The target is a bacterial DUF952 domain-containing protein: MIYHLIEKNIWKKVENEYRPESLDNEGFIHFSTEDQVDGTYQRFYINKDMYLLVIDESKLKAELKYEEADGMSFPHLYGPLNLDAVKEVQDYKYNG

The starting antibody Fv, with heavy chain (HC) and light chain (LC) each numbered sequentially: VH: QVQLQQWGAGLLKPSETLSLTCGVYGESYRLYSSSWVRQPPGKRLEWIGEIFIDGSTKYHPSLKSRVTISLDMSKNQFSLNLTSVTAADTAVYFCARGRSPYSPYFDPWGQGTLVTVSS VL: DIQMTQSPSFVSASVGDRVTITCRASQGSSFGPAWYQQKPGKAPKLVIYAIDKLQSGVPSRFSGSGSGTEFTLTISSLQPEDFATYYCQHFYGYPSFGQGTKLEIK

This is the structural model for those sequences.
Amino acid sequence: MIYHLIEKNIWKKVENEYRPESLDNEGFIHFSTEDQVDGTYQRFYINKDMYLLVIDESKLKAELKYEEADGMSFPHLYGPLNLDAVKEVQDYKYNG
Amino acid sequence: QVQLQQWGAGLLKPSETLSLTCGVYGESYRLYSSSWVRQPPGKRLEWIGEIFIDGSTKYHPSLKSRVTISLDMSKNQFSLNLTSVTAADTAVYFCARGRSPYSPYFDPWGQGTLVTVSS
Amino acid sequence: DIQMTQSPSFVSASVGDRVTITCRASQGSSFGPAWYQQKPGKAPKLVIYAIDKLQSGVPSRFSGSGSGTEFTLTISSLQPEDFATYYCQHFYGYPSFGQGTKLEIK
């Protein structure tokens, strides 16, 4: 499973597929492994209302690559997220 | 091989606006944040804020009401405006780049600009 | 608000000495700290990031360690170019820096 933090007000507007600005600006969507989720929240999303998307990698239509940054390997999806790969939408609660 | 160079006026009177610009040179990268950090004489480094490639910003809460960071992608430049300065704003101001898209470590840094606010 | 405390504030040491600098954060973070070296009139230079990872171009005599809220920078055998001020940096929502440790030649 891989994970994606998204602001609740943004997710509510997603309809057929998810195409964030990072696809245009960077060429891929940023994902997290389970142990990377809290760090991503701390880096980018402190004090924001977030859903946590739980993604079944086997159902992804676009190419998923694991790419290194700062000695860690991050999942990057090179194309839009097909919504049938979303297994769960959880409320994100940061416990730190 | 990315290098940062910064410029702007270094002597201000109280109530003026501090304005600094940082140019990004060398290999292009589009994934990293652009930050301003200051260091009052003899004191610790103090993060001011950052701007991301999508134009979103984060500012230190103590400065948020007075600070604006802006990005000009066509010139590979970003800027700092700090309004209503006082003597407490006297510091060396550095621009800095995020080392990676995810983590909050700074490499490289600009050369620094001493900004003095007269009494 | 995160407090970062470095100790000691000053170290007087000789070339070849082993030096350890400690940084304590008021709370933990998902990000390990960084350490920066700063010489007078110069910008900080990244030495260690993510607790113990050596920045490219930094000599292997520099090392980092720690967990939770207590972290160290170690220089195993001081060289003349290592005399500088060292700052730790923590991150929780935004970066916070320690007050610095000035390392002087004896």

Every structure and binding outcome here is a computed prediction, not a measurement.

Problem: Does HC Y102F + LC K53R + LC Y92P increase predicted binding, decrease it or leave it unchanged?

Solution: It decreases sharply against the starting design, our first reference. There, HC Tyr102 hydrogen-bonds to target His30 and His76, LC Tyr92 rests against target Gln42 and Tyr94, and LC Lys53 is peripheral. The variant cannot be placed reliably on the target, and no single mutation can be blamed.

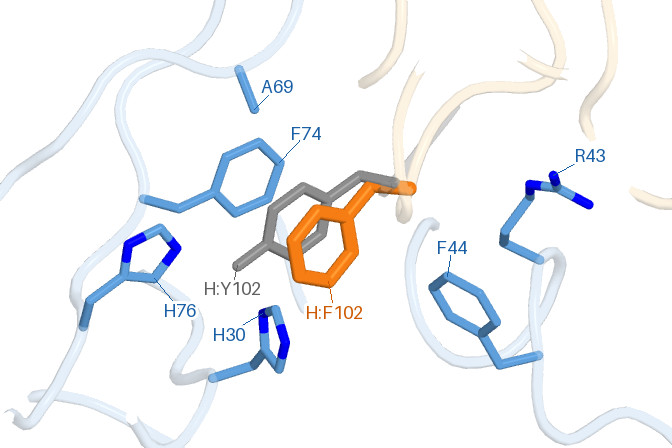
HC Y102F near target His30, Phe74 and His76, with the old side chain gray, the new one orange and target residues blue. In every panel, a dashed line is a polar contact in that particular model; a bond that most other predictions lack is treated as absent in the text.

Problem: Is LC S30N + LC Y49L + LC Y92T bad news for predicted binding?

Solution: Yes, very bad news. In the reference, LC Ser30 hydrogen-bonds to target Gln42, LC Tyr49 lies against target Asp70, and LC Tyr92 meets target Gln42 and Tyr94. Losing both aromatic rings may remove useful surface, but the new binding mode is too uncertain to tell.

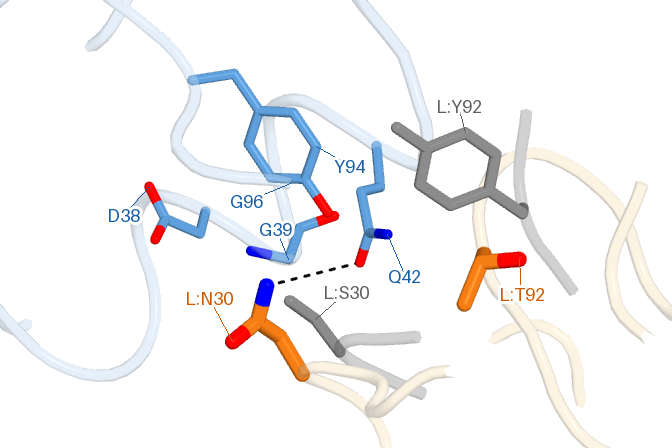
LC S30N + LC Y92T near target Gly39, Gln42 and Tyr94.

Problem: Which tag fits the prediction for HC Y105P: better, worse or tie?

Solution: Worse, by a wide margin. HC Tyr105 only grazes target Asp70, so direct contacts do not explain why the variant finds no dependable fit. Proline restricts the backbone and may distort CDR-H3, the loop it sits in.

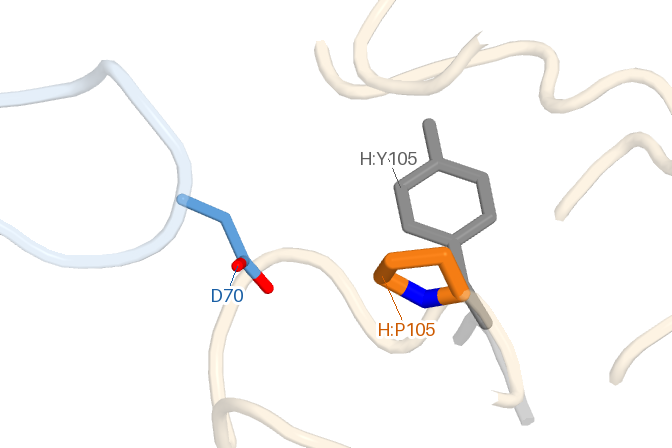
HC Y105P near target Asp70.

Problem: How would you classify the effect of LC S30Y on predicted binding?

Solution: Essentially unchanged, so the reference stays. This CDR-L1 position keeps its backbone hydrogen bond to target Gln42 and trades the side-chain one for packing against target Gly39. Gain and loss may roughly cancel.

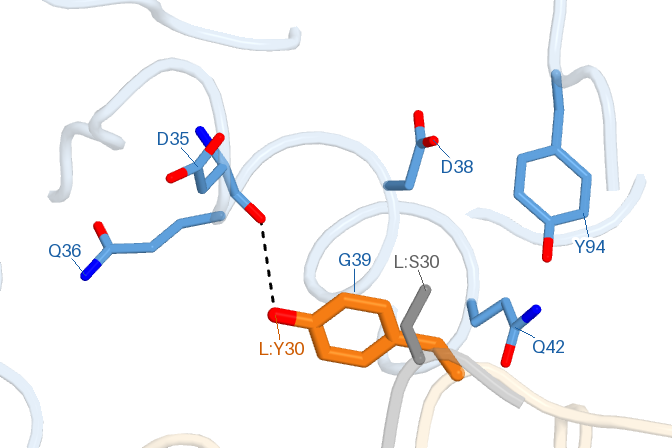
LC S30Y near target Asp38, Gly39 and Gln42.

Problem: Is LC G93K bad news for modelled binding?

Solution: No, it's good news, and this variant becomes the reference. In CDR-L3, glycine only brushes target Gln42 and Ile46, whereas lysine packs against Ile46. The backbones of LC Phe91 and LC Tyr92 also gain hydrogen bonds to target Gln42. Lysine's long hydrocarbon stem plausibly suits the greasy isoleucine.

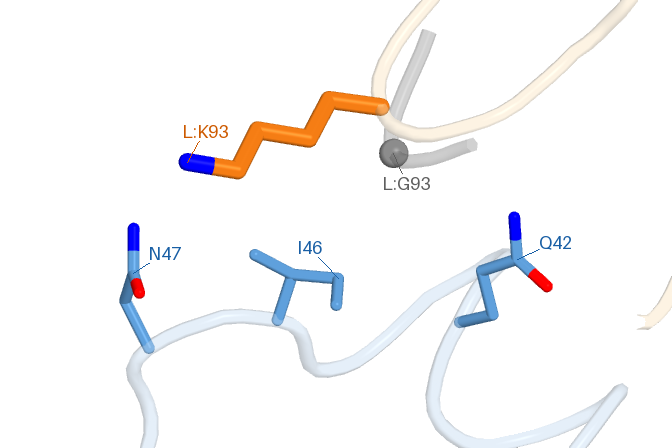
LC G93K near target Gln42, Ile46 and Asn47.

Problem: Better, worse or tie: what is the prediction for HC F52L + HC P101S + LC S30Y?

Solution: Better, and all three mutations join the reference. HC Leu52 keeps the old ring's contact with target Phe44 but gives up target Arg43. HC Ser101, like the proline before it, only skims the surface. LC Tyr30 loses serine's side-chain bond to target Gln42, but covers target Gly39 and hydrogen-bonds to the backbone of target Asp35. LC S30Y alone gave a tie on the earlier reference, and the credit here cannot be assigned to any one mutation.

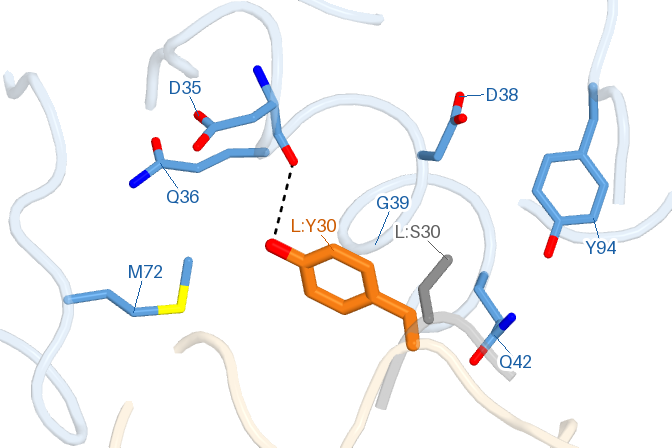
LC S30Y near target Asp35, Gly39 and Gln42.

Problem: Does LC K53E raise predicted binding, lower it or make no difference?

Solution: It lowers it. Both lysine and glutamate make only glancing contact with target Gly71, so the contacts offer no explanation. One possibility is that a negative charge in CDR-L2 is unwelcome near the acidic stretch around target Asp70.

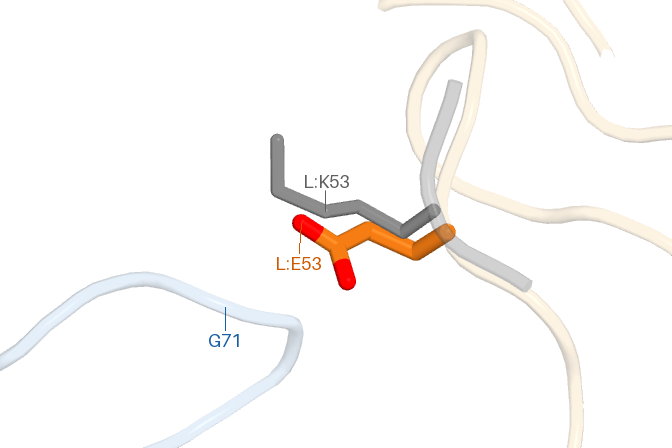
LC K53E near target Gly71.

Problem: Does HC S103K spell bad news for predicted binding?

Solution: Yes, and the drop is large. HC Ser103 hydrogen-bonds to target Asp70, while lysine merely leans on it, forming no salt bridge despite the opposite charges. Next door, HC Tyr102 loses its hold on target His30. The longer side chain probably disturbs the seating of CDR-H3.

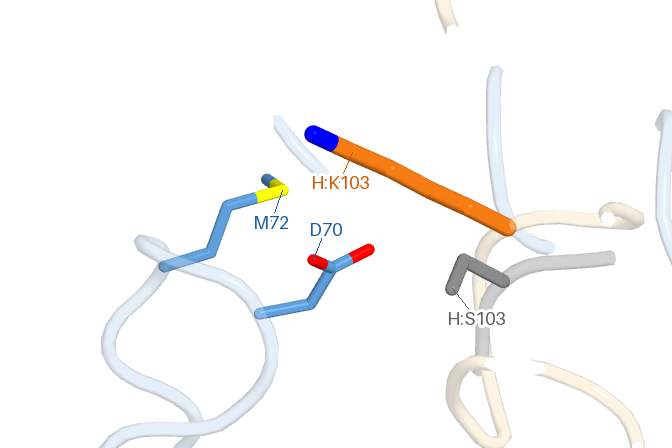
HC S103K near target Asp70 and Met72.

Problem: How would you tag the prediction for HC E50Y: better, worse or tie?

Solution: Much worse. HC Glu50 forms a salt bridge with target Arg43, and with tyrosine there, no convincing complex emerges. A bulky neutral ring cannot balance the arginine's charge and may crowd it too.

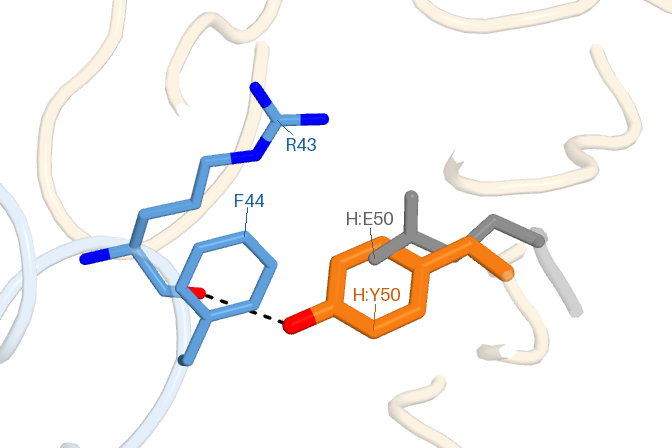
HC E50Y near target Arg43 and Phe44.

Problem: With HC D54L, is predicted binding increased, decreased or unchanged?

Solution: Decreased. HC Asp54 in CDR-H2 sits close to the like-charged target Glu21. Leucine removes that pairing and packs against target Glu21, Ser22 and Asn25, so the contacts alone would suggest a gain. Perhaps this polar patch is costly to cover with a hydrophobic side chain.

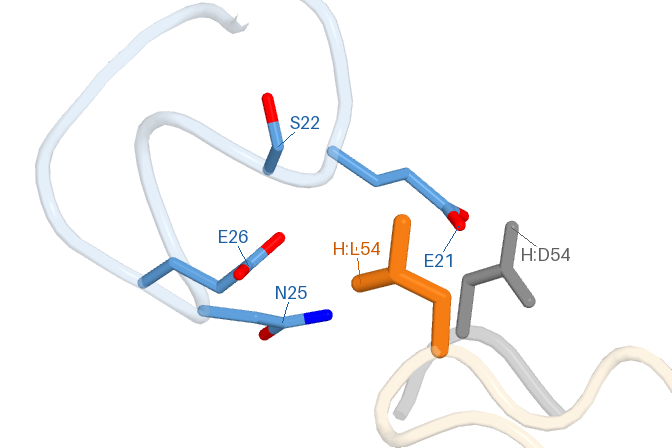
HC D54L near target Glu21, Ser22 and Asn25.

Problem: Is LC F31Y bad news for computed binding?

Solution: Yes, it is. Tyrosine keeps phenylalanine's packing against target Gly39 and Arg43 and adds a hydrogen bond to the Gly39 backbone. However, HC Pro104 loses contact with target Arg43, and LC Tyr30 switches from target Asp35 to Asp38. Accommodating the hydroxyl may cost more than its bond returns.

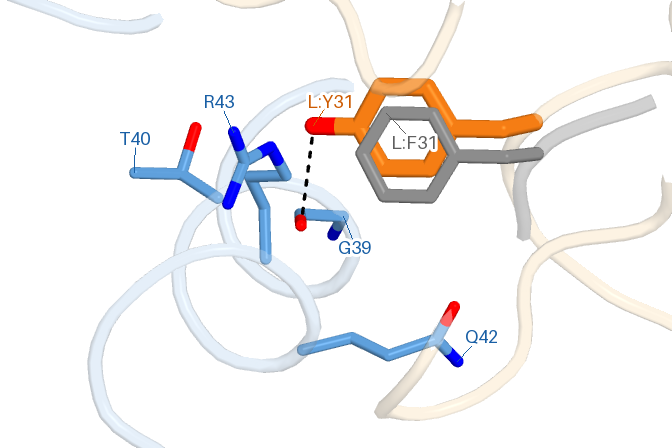
LC F31Y near target Gly39, Gln42 and Arg43.

Problem: Should the prediction for LC F31S be tagged better, worse or tie?

Solution: Far worse. Where phenylalanine covers target Gly39 and Arg43, serine makes no lasting contact, and HC Pro104 again slips off the arginine. Serine appears too small to fill this space.

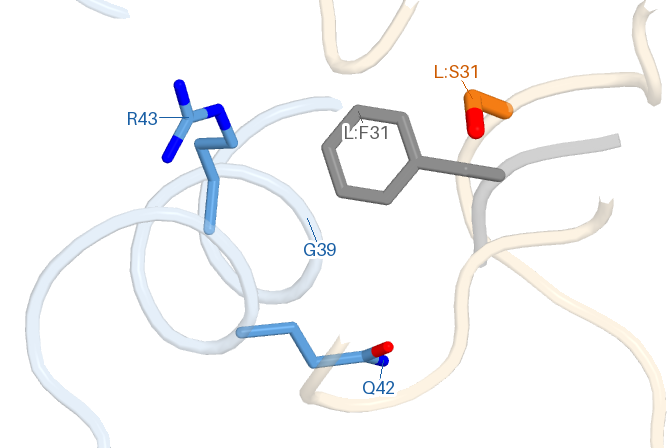
LC F31S near target Gly39, Gln42 and Arg43.

Problem: Does predicted binding rise, fall or hold steady with HC Y102E?

Solution: It falls. Glutamate still hydrogen-bonds to target His30 and His76 and touches target Phe74, but lacks the ring's packing against the histidines. HC Ser100 also loses its hydrogen bond to target Asp70. This site seems to reward an aromatic surface as well as a polar tip.

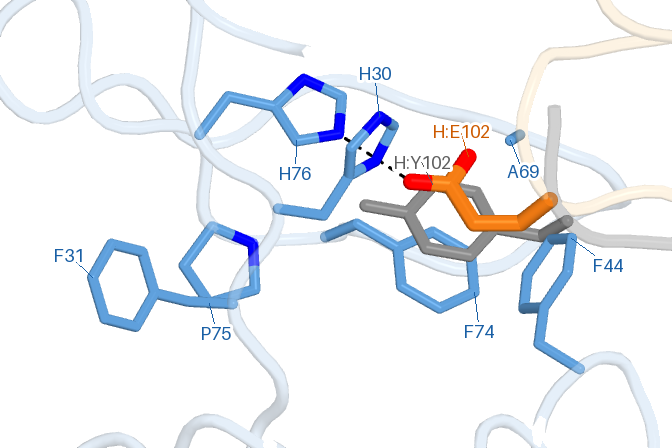
HC Y102E near target His30, Phe74 and His76.

Problem: Would HC R99Y be bad news for predicted binding?

Solution: Yes, severely so. HC Arg99 forms a salt bridge with target Asp70, whereas tyrosine only rests against it. With no other contact changes, the lost charge pairing is the likeliest cause.

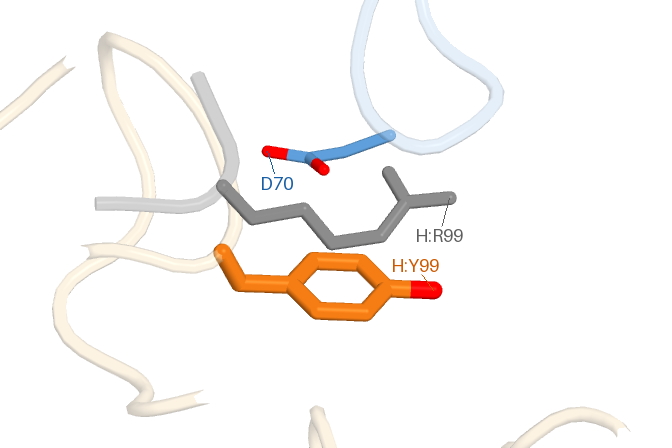
HC R99Y near target Asp70.

Problem: Which tag does HC L52W + HC Y102F + HC S103K earn: better, worse or tie?

Solution: Far worse in the prediction, with no trustworthy arrangement on the target. The variant enlarges the side chain facing target Phe44, removes the hydroxyl that bonds to target His30 and His76, and replaces the serine bonded to target Asp70. HC S103K is very damaging alone and could suffice, so the other mutations cannot be judged.

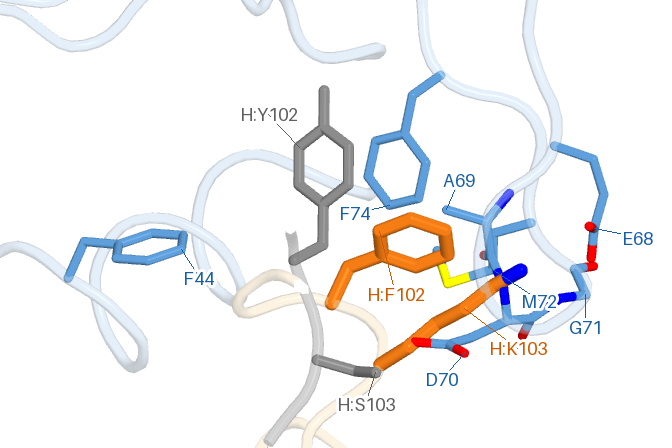
HC Y102F + HC S103K, laid onto the reference's pose, near target Ala69, Asp70 and Phe74.

Problem: Is modelled binding increased, decreased or unchanged by HC I53P?

Solution: Increased, making this the new reference. Isoleucine packs against target Asn25 and Glu26, and proline keeps only Glu26. Its neighbor HC Asp54, though, gains contact with target Ser22 and a backbone hydrogen bond to target Asn25. Proline may set CDR-H2 in a helpful shape, outweighing some CDR-H3 contacts lost at target His30 and Asp70.

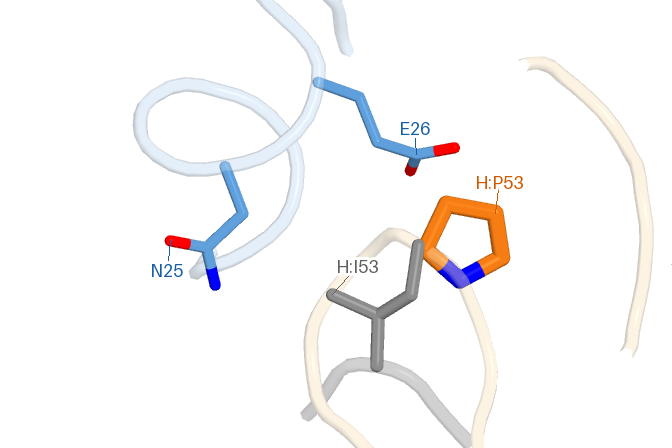
HC I53P near target Asn25 and Glu26.

Problem: Is LC F31W + LC D52N + LC Q55E bad news for predicted binding?

Solution: Yes, so the reference stays. Tryptophan keeps contact with target Arg43, leaves Gln42, reaches Met72 and hydrogen-bonds to the target's Gly39 backbone. Meanwhile, HC Asp54 loses its contacts with target Ser22 and Asn25. LC positions 52 and 55 have no stable contact before or after. The larger ring may shift the fit, but its effect is not isolated.

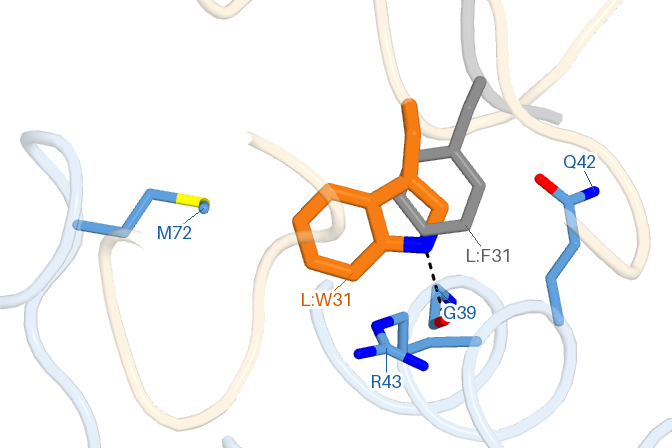
LC F31W near target Gly39, Arg43 and Met72.

The best design carries HC F52L + HC I53P + HC P101S + LC S30Y + LC G93K and is predicted to bind far better than the start: VH: QVQLQQWGAGLLKPSETLSLTCGVYGESYRLYSSSWVRQPPGKRLEWIGEILPDGSTKYHPSLKSRVTISLDMSKNQFSLNLTSVTAADTAVYFCARGRSSYSPYFDPWGQGTLVTVSS VL: DIQMTQSPSFVSASVGDRVTITCRASQGSYFGPAWYQQKPGKAPKLVIYAIDKLQSGVPSRFSGSGSGTEFTLTISSLQPEDFATYYCQHFYKYPSFGQGTKLEIK

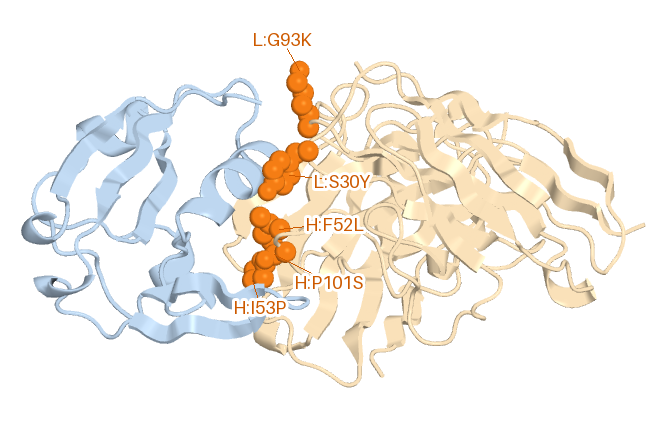
The final complex, with the target pale blue, the binder pale orange and side chains that differ from the start as orange spheres.

So what does this target want? The predictions favor matched charges at its Arg43 and Asp70, supplied by HC Glu50 and HC Arg99. They also favor tyrosine at HC 102, offering a ring and a hydroxyl to the site formed by target His30, Phe74 and His76. Serine suits HC 103 near target Asp70, and phenylalanine suits LC 31 against target Arg43.

Around that core, the predictions favor LC Lys93 against target Ile46 and HC Pro53 against target Glu26. HC Leu52, HC Ser101 and LC Tyr30 are supported only as a group.

They argue against replacing either of those charged anchors with tyrosine, shrinking LC Phe31 or adding a hydroxyl to it, and placing leucine at HC 54, lysine at HC 103, proline at HC 105 or glutamate at LC 53. Extra contacts alone do not guarantee better predicted binding, so check what each mutation costs its neighbors.